# Editing a minibinder against a bacterial SMI1/KNR4 family protein

The target is a bacterial SMI1/KNR4 family protein: MIIPTAIKEILVHNHWDEFNFQMMQDSYIDKLRQSYSKFDYPLNESIISKIALFYNMKLELNQSDILYFDVKKIKKYRPEAMQKVALKLGVNKVIYLADIHPGYLIVWLDEQEQVWADYDNLVYYYGSDIFSGIQNIVSGNILETIKSVSNDER

The starting design is a minibinder of 82 residues: SEEEIKKTEEEIEKVKLKIRLRKKKIVKVSKELEKALTGEDPEATLEDIEDDIEMIYENKIYIGKDKVILKELKEKLAELKS

Structure prediction before any mutation:
């Protein structure tokens, strides 16, 4: 797997240890396969290898936010909740990827590897693959706002 | 500079939105917690209840941090406009 320079810089900034990852990679992939196994999502080697790179990581964002790849939350979602999110986003299938801690935006991956975030009526599109989506989340670069919060009265 | 003023105004609006969304999250999770505690959600586990409590607590902390950032941005904007 080729890791883009920008992604490697983000990982190292957030205390990623390449030696530890090399030792643990197969274990992370096995645990991710088990956690995602109840969802009807075509999880291929390319996608799961990219997700494993961020296993349980917290990535620093602007202004005190954290992008948290919380593996234990994967199993807490019910398959019906994933279907509901997919319908909301206008895509066929999604899986939970991460949240913007503590949980005010949830980050989803669709079956075309597109990266989305949502909460309530708000829908953001961040990118066409995991790496570009994560780069955009970390830089605060929202590619498209599909829906917005409707009750913002000032 | 006009460019810096515009960027600061945009940052202020992003932080205000974040605070609003965190408040909505607290309300939603508080309702879920109430259903778990009263037995309206019989599938709720002790772990679910603990997660809800942690979520409420952490969002309150982060609203506090966001409010400090918001104050700092408003002060910066005032300096830029003076």
């Amino acid at each position: 797997m080729i890791i883009p320079t920008a992604i490697k810089e983000i990982l190292v900034h957030n205390h990623w240890d390449e030696f530890n990852f090399q030792m643990m990679q197969d274990s992370y992939i096995d645990k991710l396969r088990q956690s995602y196994s109840k969802f009807d999502y075509p999880l291929n080697e390319s996608i799961i290898s990219k997700i494993a790179l961020f296993y349980n990581m917290k990535l620093e964002l602007n202004q005190s936010d954290i992008l948290y790849f919380d593996v234990k939350k994967i199993k807490k979602y019910r398959p019906e909740a994933m279907q509901k999110v997919a319908l909301k986003l206008g895509v066929n299938k999604v899986i939970y990827l991460a949240d913007i801690h503590p949980g005010y935006l949830i980050v989803w991956l669709d079956e075309q590897e597109q990266v989305w975030a949502d909460y309530d009526n708000l829908v953001y599109y961040y990118g066409s693959d995991i790496f570009s989506g994560i780069q955009n989340i970390v830089s605060g670069n929202i590619l498209e706002t599909i829906k917005s919060v409707s009750n913002d009265e000032r | 500079s006009e460019e810096e003023i515009k960027k600061t105004e945009e940052e202020i609006e992003k932080v205000k939105l974040k605070i609003r969304l965190r408040k909505k999250k607290i309300v939603k999770v508080s309702k879920e917690l109430e259903k778990a505690l009263t037995g309206e959600d019989p599938e709720a586990t002790l772990e679910d209840i603990e997660d809800d409590i942690e979520m409420i607590y952490e969002n309150k902390i982060y609203i506090g941090k966001d409010k400090v950032i918001l104050k700092e941005l408003k002060e910066k904007l005032a300096e830029l406009k003076s």

The site centers on a target loop made of P102, G103 and Y104, with target D65, H101 and Y119 on nearby strands. The binder's first helix lays L21 against target Y104 and Y119, while its K18 and R22 form salt bridges with target D65. Its second helix gathers M55, E58, N59 and Y62 around target P102.

All structures and effects of edits here are inferred by computation, not measured. Each design is made from the best one so far, called the parent, and edits always refer to the binder.

## The first helix and the edges of the target loop

The first design is K25Y+E40A. Binder K25 rests against target G103 and Y119 and hydrogen bonds to both, while E40, in the binder's loop, has no lasting contact. For this variant, predicted binding deteriorates. It has no reliable placement on the target, so there are no new contacts to read. Losing the lysine's bond to the target G103 backbone is one possible cost.

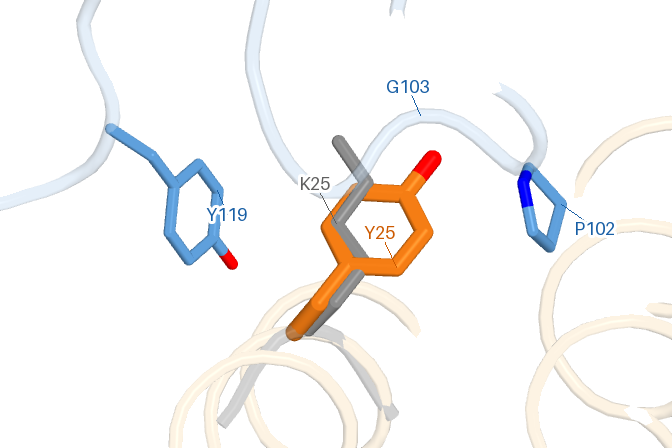
K25Y overlaid on the parent's pose, with the old side chain gray, the new one orange, and target P102, G103 and Y119 blue. Only one of the repeated predictions is pictured each time, with dashes for its possible hydrogen bonds; the text follows the consensus of the predictions, so the two can differ.

R20Y+K25Y pairs the same tyrosine with an edit at R20, a first-helix residue with no steady partner. In terms of predicted binding, this is a step backward from the parent. The docking is again uncertain. Two flexible, charged side chains have become bulky rings, which may be harder to accommodate.

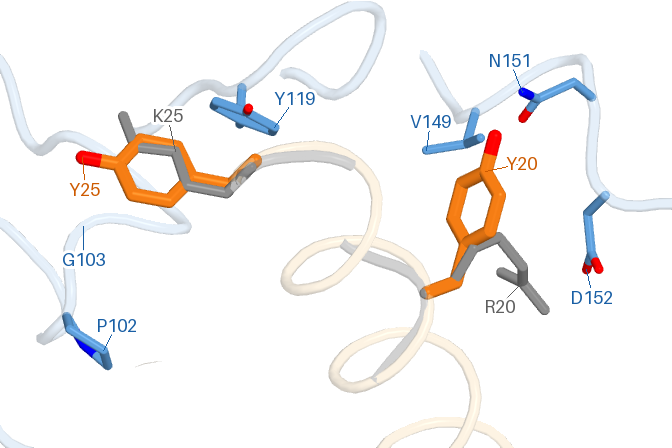
R20Y+K25Y overlaid on the parent's pose, near target G103, Y119, V149 and N151.

K25Y+K74E instead adds a charge reversal at K74, which sits on the second helix without engaging the target. Versus the parent, this variant is predicted to be the weaker binder, and it finds no convincing pose. Suspicion falls on K25Y, the edit common to these designs, although it has not been made alone.

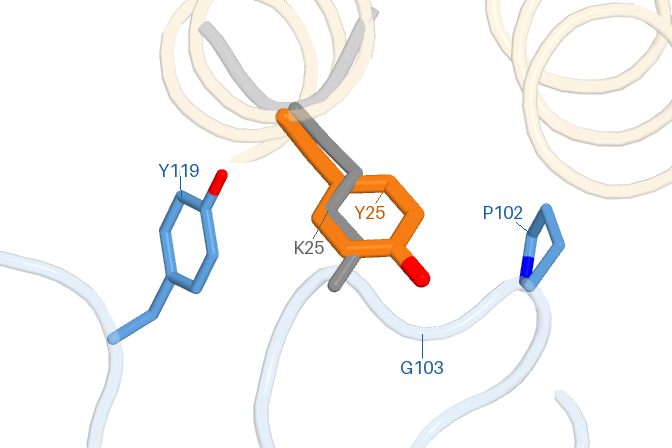
K25Y superimposed on the parent's pose, beside target P102, G103 and Y119.

K28V+E58D changes both helices. Binder K28 only grazes target Y119, whereas E58 hydrogen bonds to target H101 and leans on target P102. The prediction is that the pair weakens binding, and the resulting interface is unclear. Aspartate is one carbon shorter than glutamate and may not reach the histidine, but the valine could also be responsible.

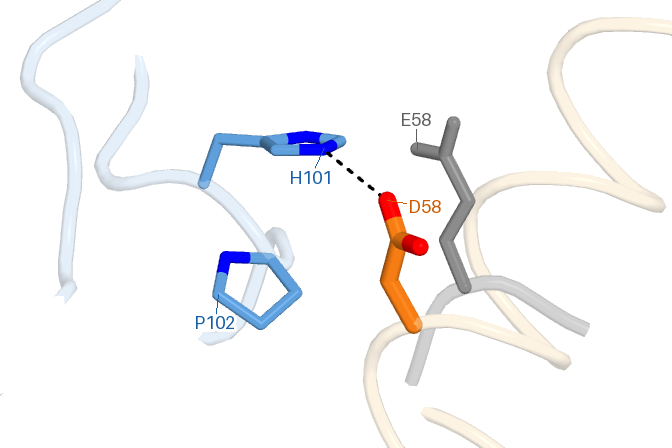
E58D beside target H101 and P102.

R20Y+K25Y+K28D edits one stretch of the first helix: the unengaged R20, K25 against target G103 and Y119, and K28 at the edge of that same tyrosine. The combination is favorable for predicted binding and becomes the parent.

Binder Y20 now meets target E153, Y25 lies across target G103, Y104 and Y119, and D28 hydrogen bonds to target Y119. Elsewhere, binder Y62 trades packing against target H101 for target S64, and binder E47 loses its salt bridge to target K76. Only K28D separates this design from R20Y+K25Y, so the aspartate makes the difference in this background. A carboxylate is a good acceptor for a tyrosine hydroxyl, and that may anchor this part of the helix.

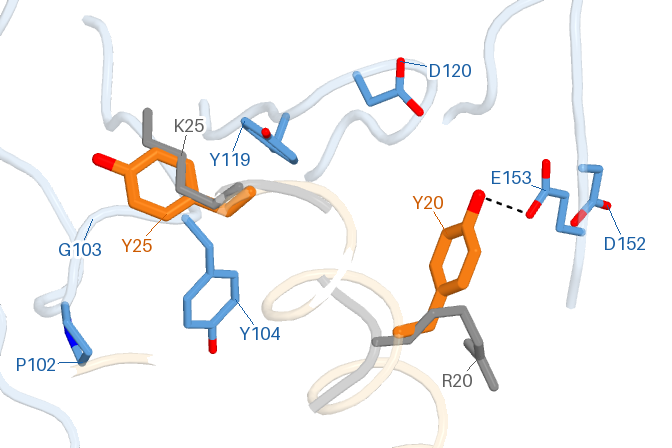
R20Y and K25Y with target G103, Y104, Y119 and E153.

## The face against target D65, Y104 and Y119

K16Y+K18Y+Y25M stays on the first helix. In the parent, K16 brushes target R154, K18 engages target Q63, D65 and Y104, and Y25 covers target G103 and both nearby tyrosines. For this variant, computed binding deteriorates sharply, with no dependable pose. A tyrosine at position 18 cannot keep the salt bridge, and methionine at 25 lacks a flat ring, so either edit could contribute.

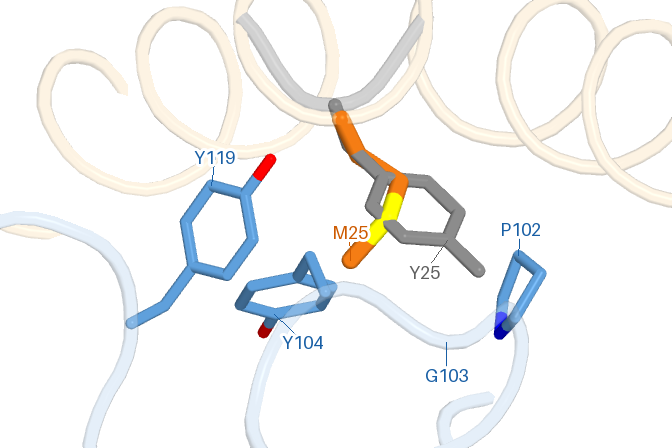
Y25M overlaid on the parent's pose, with target G103, Y104 and Y119.

K24A trims a first-helix lysine that lies against target Y119 and D120. In terms of modelled binding, it is a large step backward. The binder can no longer be placed with confidence, and a single edit accounts for it. Lysine probably suits this spot because its long carbon chain can cover the ring while its charged tip complements the aspartate. Alanine offers neither.

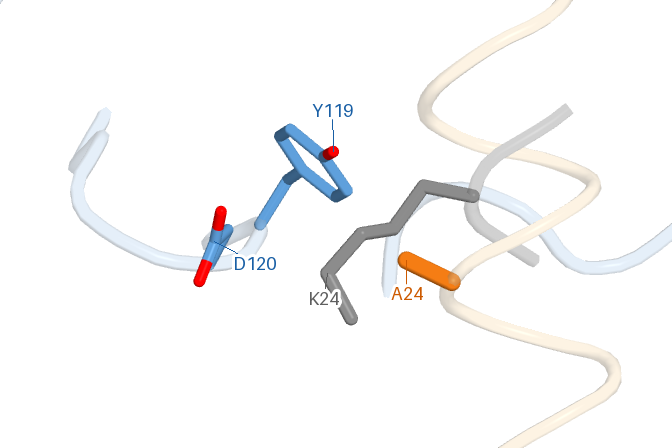
K24A next to target Y119 and D120.

Y20A+Y25K+V68K removes the ring touching target E153, restores lysine beside target G103, and changes V68, a second-helix residue without a steady contact. Versus the parent, this variant is expected to be about an equally good binder, so the parent stays.

Binder K25 regains its bond to the target G103 backbone, while A20 and K68 find no partners. The binder also loses contacts from E13 to target R154 and from Y62 to target S64. With D28 present, the two added tyrosines appear dispensable.

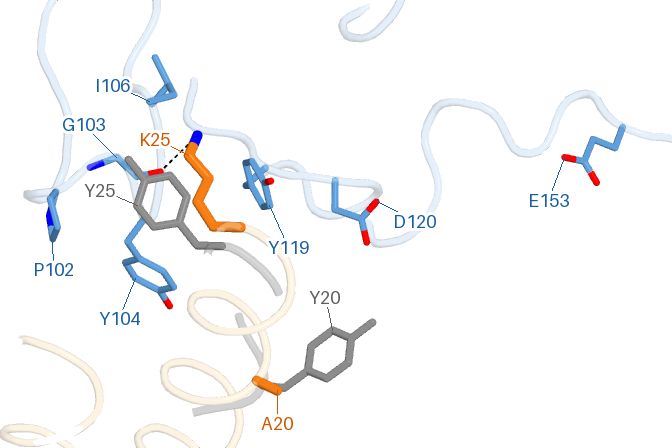
Y20A and Y25K among target G103, Y104, Y119 and E153.

K16D+K18Y puts an acid at the position skimming target R154, and replaces the lysine that hydrogen bonds to target Q63 and pairs with target D65. The expectation is that these edits greatly weaken binding. No trustworthy pose emerges. Both designs containing K18Y fare badly, which suggests that the lysine's charge matters, though both also alter K16.

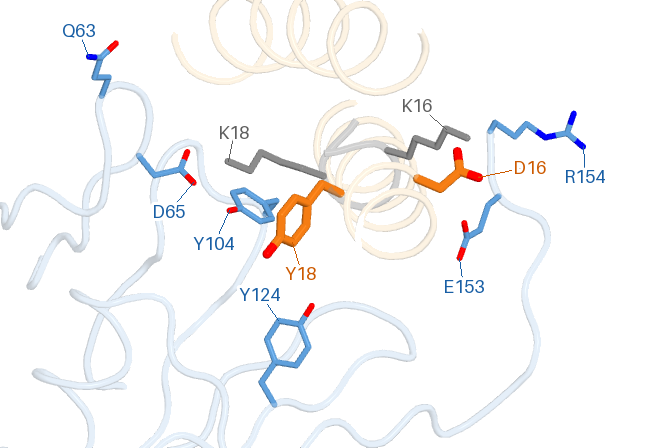
K16D+K18Y with target Q63, D65, Y104 and R154.

K18Q+R22V+E47T changes both basic residues that pair with target D65 and flank target Y104, along with second-helix E47, which lightly touches target K72. The set is strongly unfavorable for predicted binding, and the complex is left poorly defined. Glutamine can hydrogen bond, but neither it nor valine is charged, so the target aspartate probably goes without a partner. The edits cannot be judged separately.

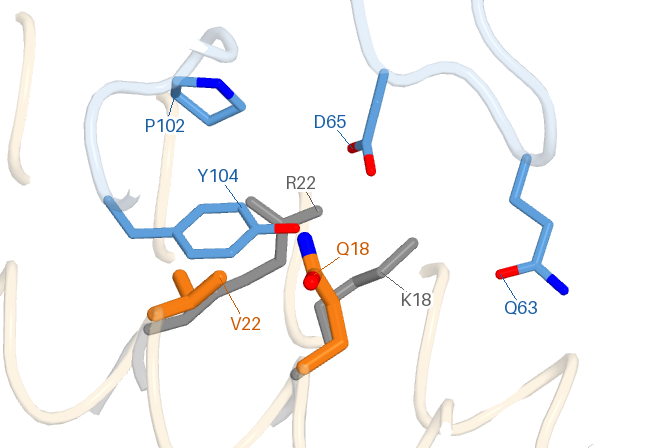
K18Q and R22V superimposed on the parent's pose, near target Q63, D65 and Y104.

L21Q alters the first-helix leucine nestled against target Y104 and Y119. For this variant, modelled binding deteriorates severely, and no clear docking remains. The two side chains are similar in size, so polarity is the likely problem. Burying an amide against aromatic rings costs hydrogen bonds to water that may go unreplaced.

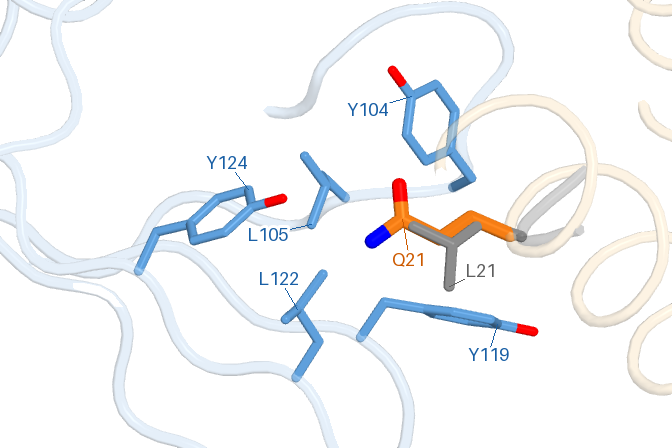
L21Q overlaid on the parent's pose, with target Y104, Y119, L122 and Y124.

K16E+R22V+Y25V reverses the charge near target R154 and puts valines in place of R22, a partner of target D65, and Y25, the ring over target G103. In terms of predicted binding, this falls far behind the parent. Its contacts cannot be read reliably. Valine is short and a poor helix former, so both reach and helix stability may suffer.

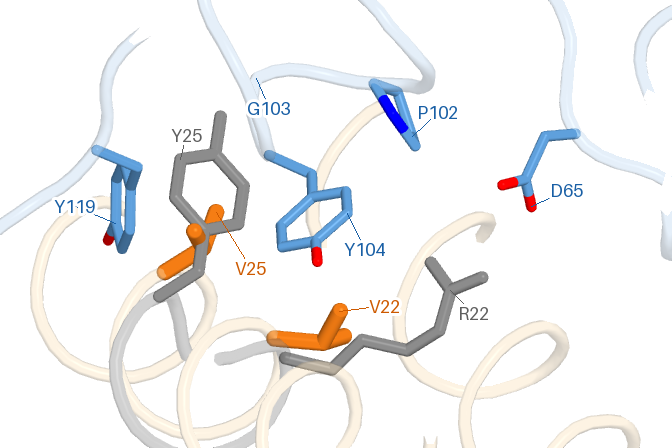
R22V and Y25V beside target D65, G103, Y104 and Y119.

## The second helix and the patch around target R154

E58L+E79K edits the second helix, where E58 hydrogen bonds to target H101 and touches target P102, and E79 has no regular contact. Versus the parent, this variant is predicted to be the stronger binder, and both edits carry forward.

Binder L58 packs against both target rings, while K79 stays unengaged. Leucine may suit their nonpolar surfaces better than an acid does, which would also fit the earlier design with E58D. A contribution from the charge reversal at 79 cannot be excluded.

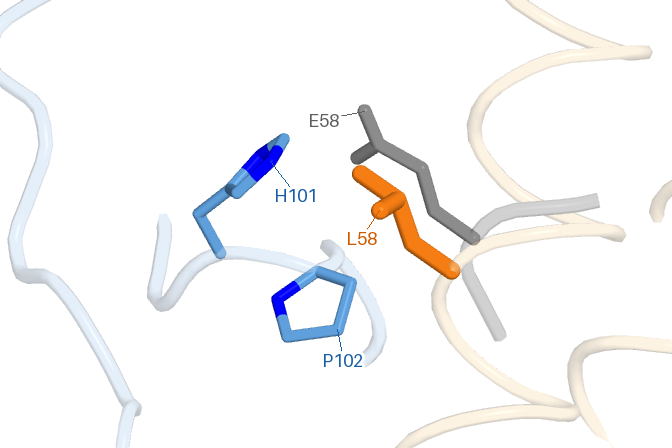
E58L with target H101 and P102.

Y20D+R22G+Y25F returns to the first helix. In this parent, Y20 lies against target V149, E153 and R154, R22 pairs with target D65, and Y25 still covers target G103, Y104 and Y119. The prediction is that binding weakens greatly, with no settled pose. Phenylalanine is a conservative change, but glycine removes a salt bridge and tends to loosen helices, and aspartate gives up a broad packing surface. Every design that replaces R22 has done badly, always alongside other edits.

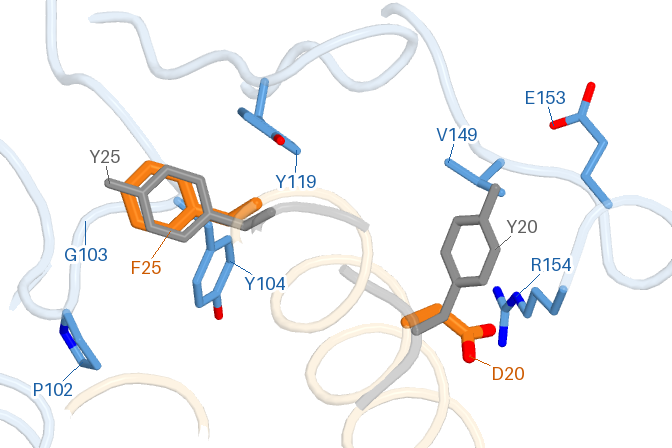
Y20D and Y25F overlaid on the parent's pose, with target Y104, Y119, V149, E153 and R154.

E13V replaces a first-helix glutamate that holds target R154 through a salt bridge and a backbone hydrogen bond. The edit is unfavorable for computed binding. Binder V13 makes no lasting contact, which suggests that the charge pair is a useful tether at this end of the interface.

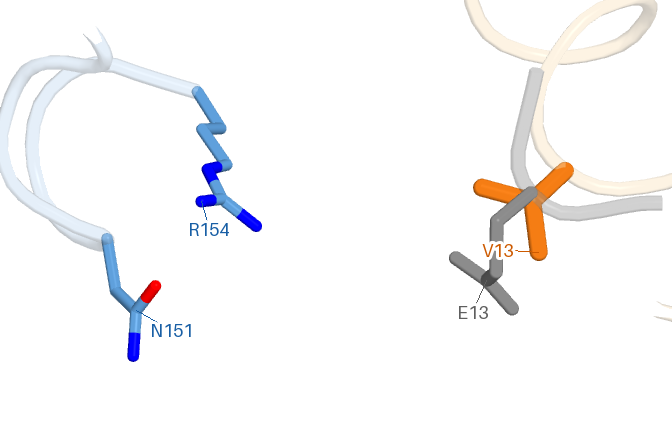
E13V near target N151 and R154.

K60P places a proline in the second helix, at a lysine with no steady hold on the target. For this variant, predicted binding improves greatly, and it becomes the parent.

Binder P60 has no steady contact either. Binder E43 gains packing against target R78, but D48 and D51 lose their salt bridges to target K76, and N59 stops packing against target P102. These contacts do not explain the gain. Proline often bends a helix and might adjust how this one sits, but that is speculation.

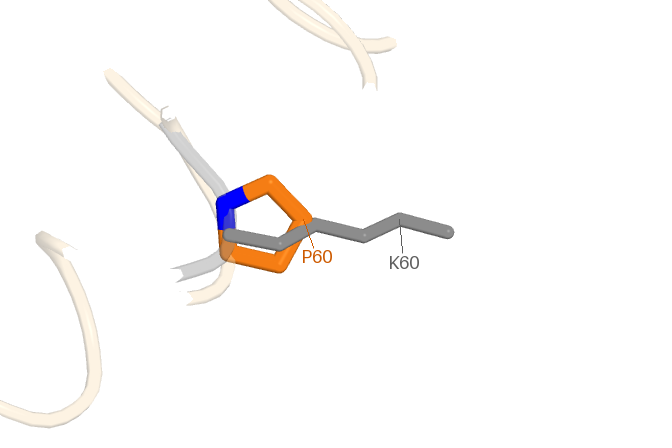
K60P, with no target residue close enough to be drawn.

L17M swaps a first-helix leucine resting on target V149 and R154 for a longer, unbranched side chain. In terms of predicted binding, it is a large step backward. Binder M17 merely grazes target Y124, E13 loses its salt bridge to target R154, and Y20 comes away from target E153 and R154. Leucine's branched shape probably organizes this patch for its neighbors.

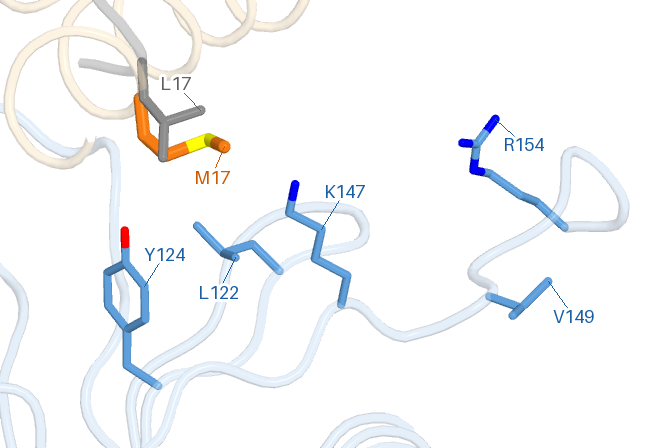
L17M among target Y124, V149 and R154.

## What this target wants from a binder

The best design carries R20Y+K25Y+K28D+E58L+K60P+E79K and is predicted to bind far better than the start, with a confidently modelled interface.

Its sequence is: SEEEIKKTEEEIEKVKLKIYLRKKYIVDVSKELEKALTGEDPEATLEDIEDDIEMIYLNPIYIGKDKVILKELKEKLAKLKS

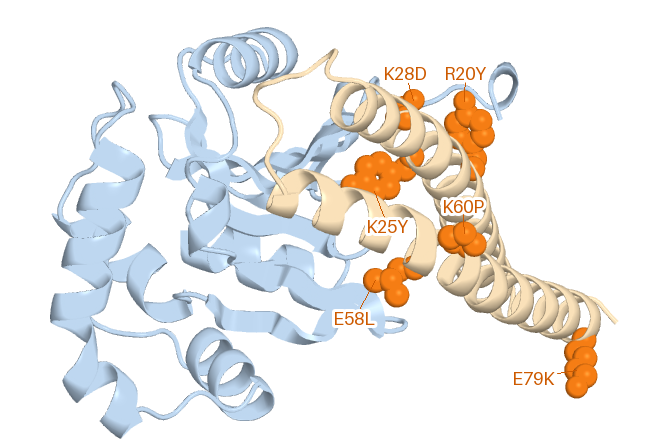
The whole final complex, with the target pale blue, the binder pale orange, and side chains that differ from the start as orange spheres.

The predictions favor a first helix with well-fitted leucines: L21 against target Y104 and Y119, and L17 against target V149 and R154. Around them, they favor complementary charges, with binder K24 beside target D120 and E13 reaching target R154. Binder K18 and R22 at target D65 seem to belong in this group, though that evidence comes from combined edits.

An aspartate at binder position 28, hydrogen bonding to target Y119, is also favored. Tyrosines at 20 and 25 pack well alongside it but appear optional. On the second helix, the best model surrounds target P102 with binder M55, L58 and Y62, while N59 bonds to the proline's backbone. Binder P60 is strongly favored in this scaffold for reasons that remain unclear.

The predictions argue against glutamine at binder position 21, trimming K24, removing the charges that face target D65 or R154, and introducing Y25 without D28. At position 17, hydrophobicity alone appears insufficient, since even methionine is a poor substitute for leucine.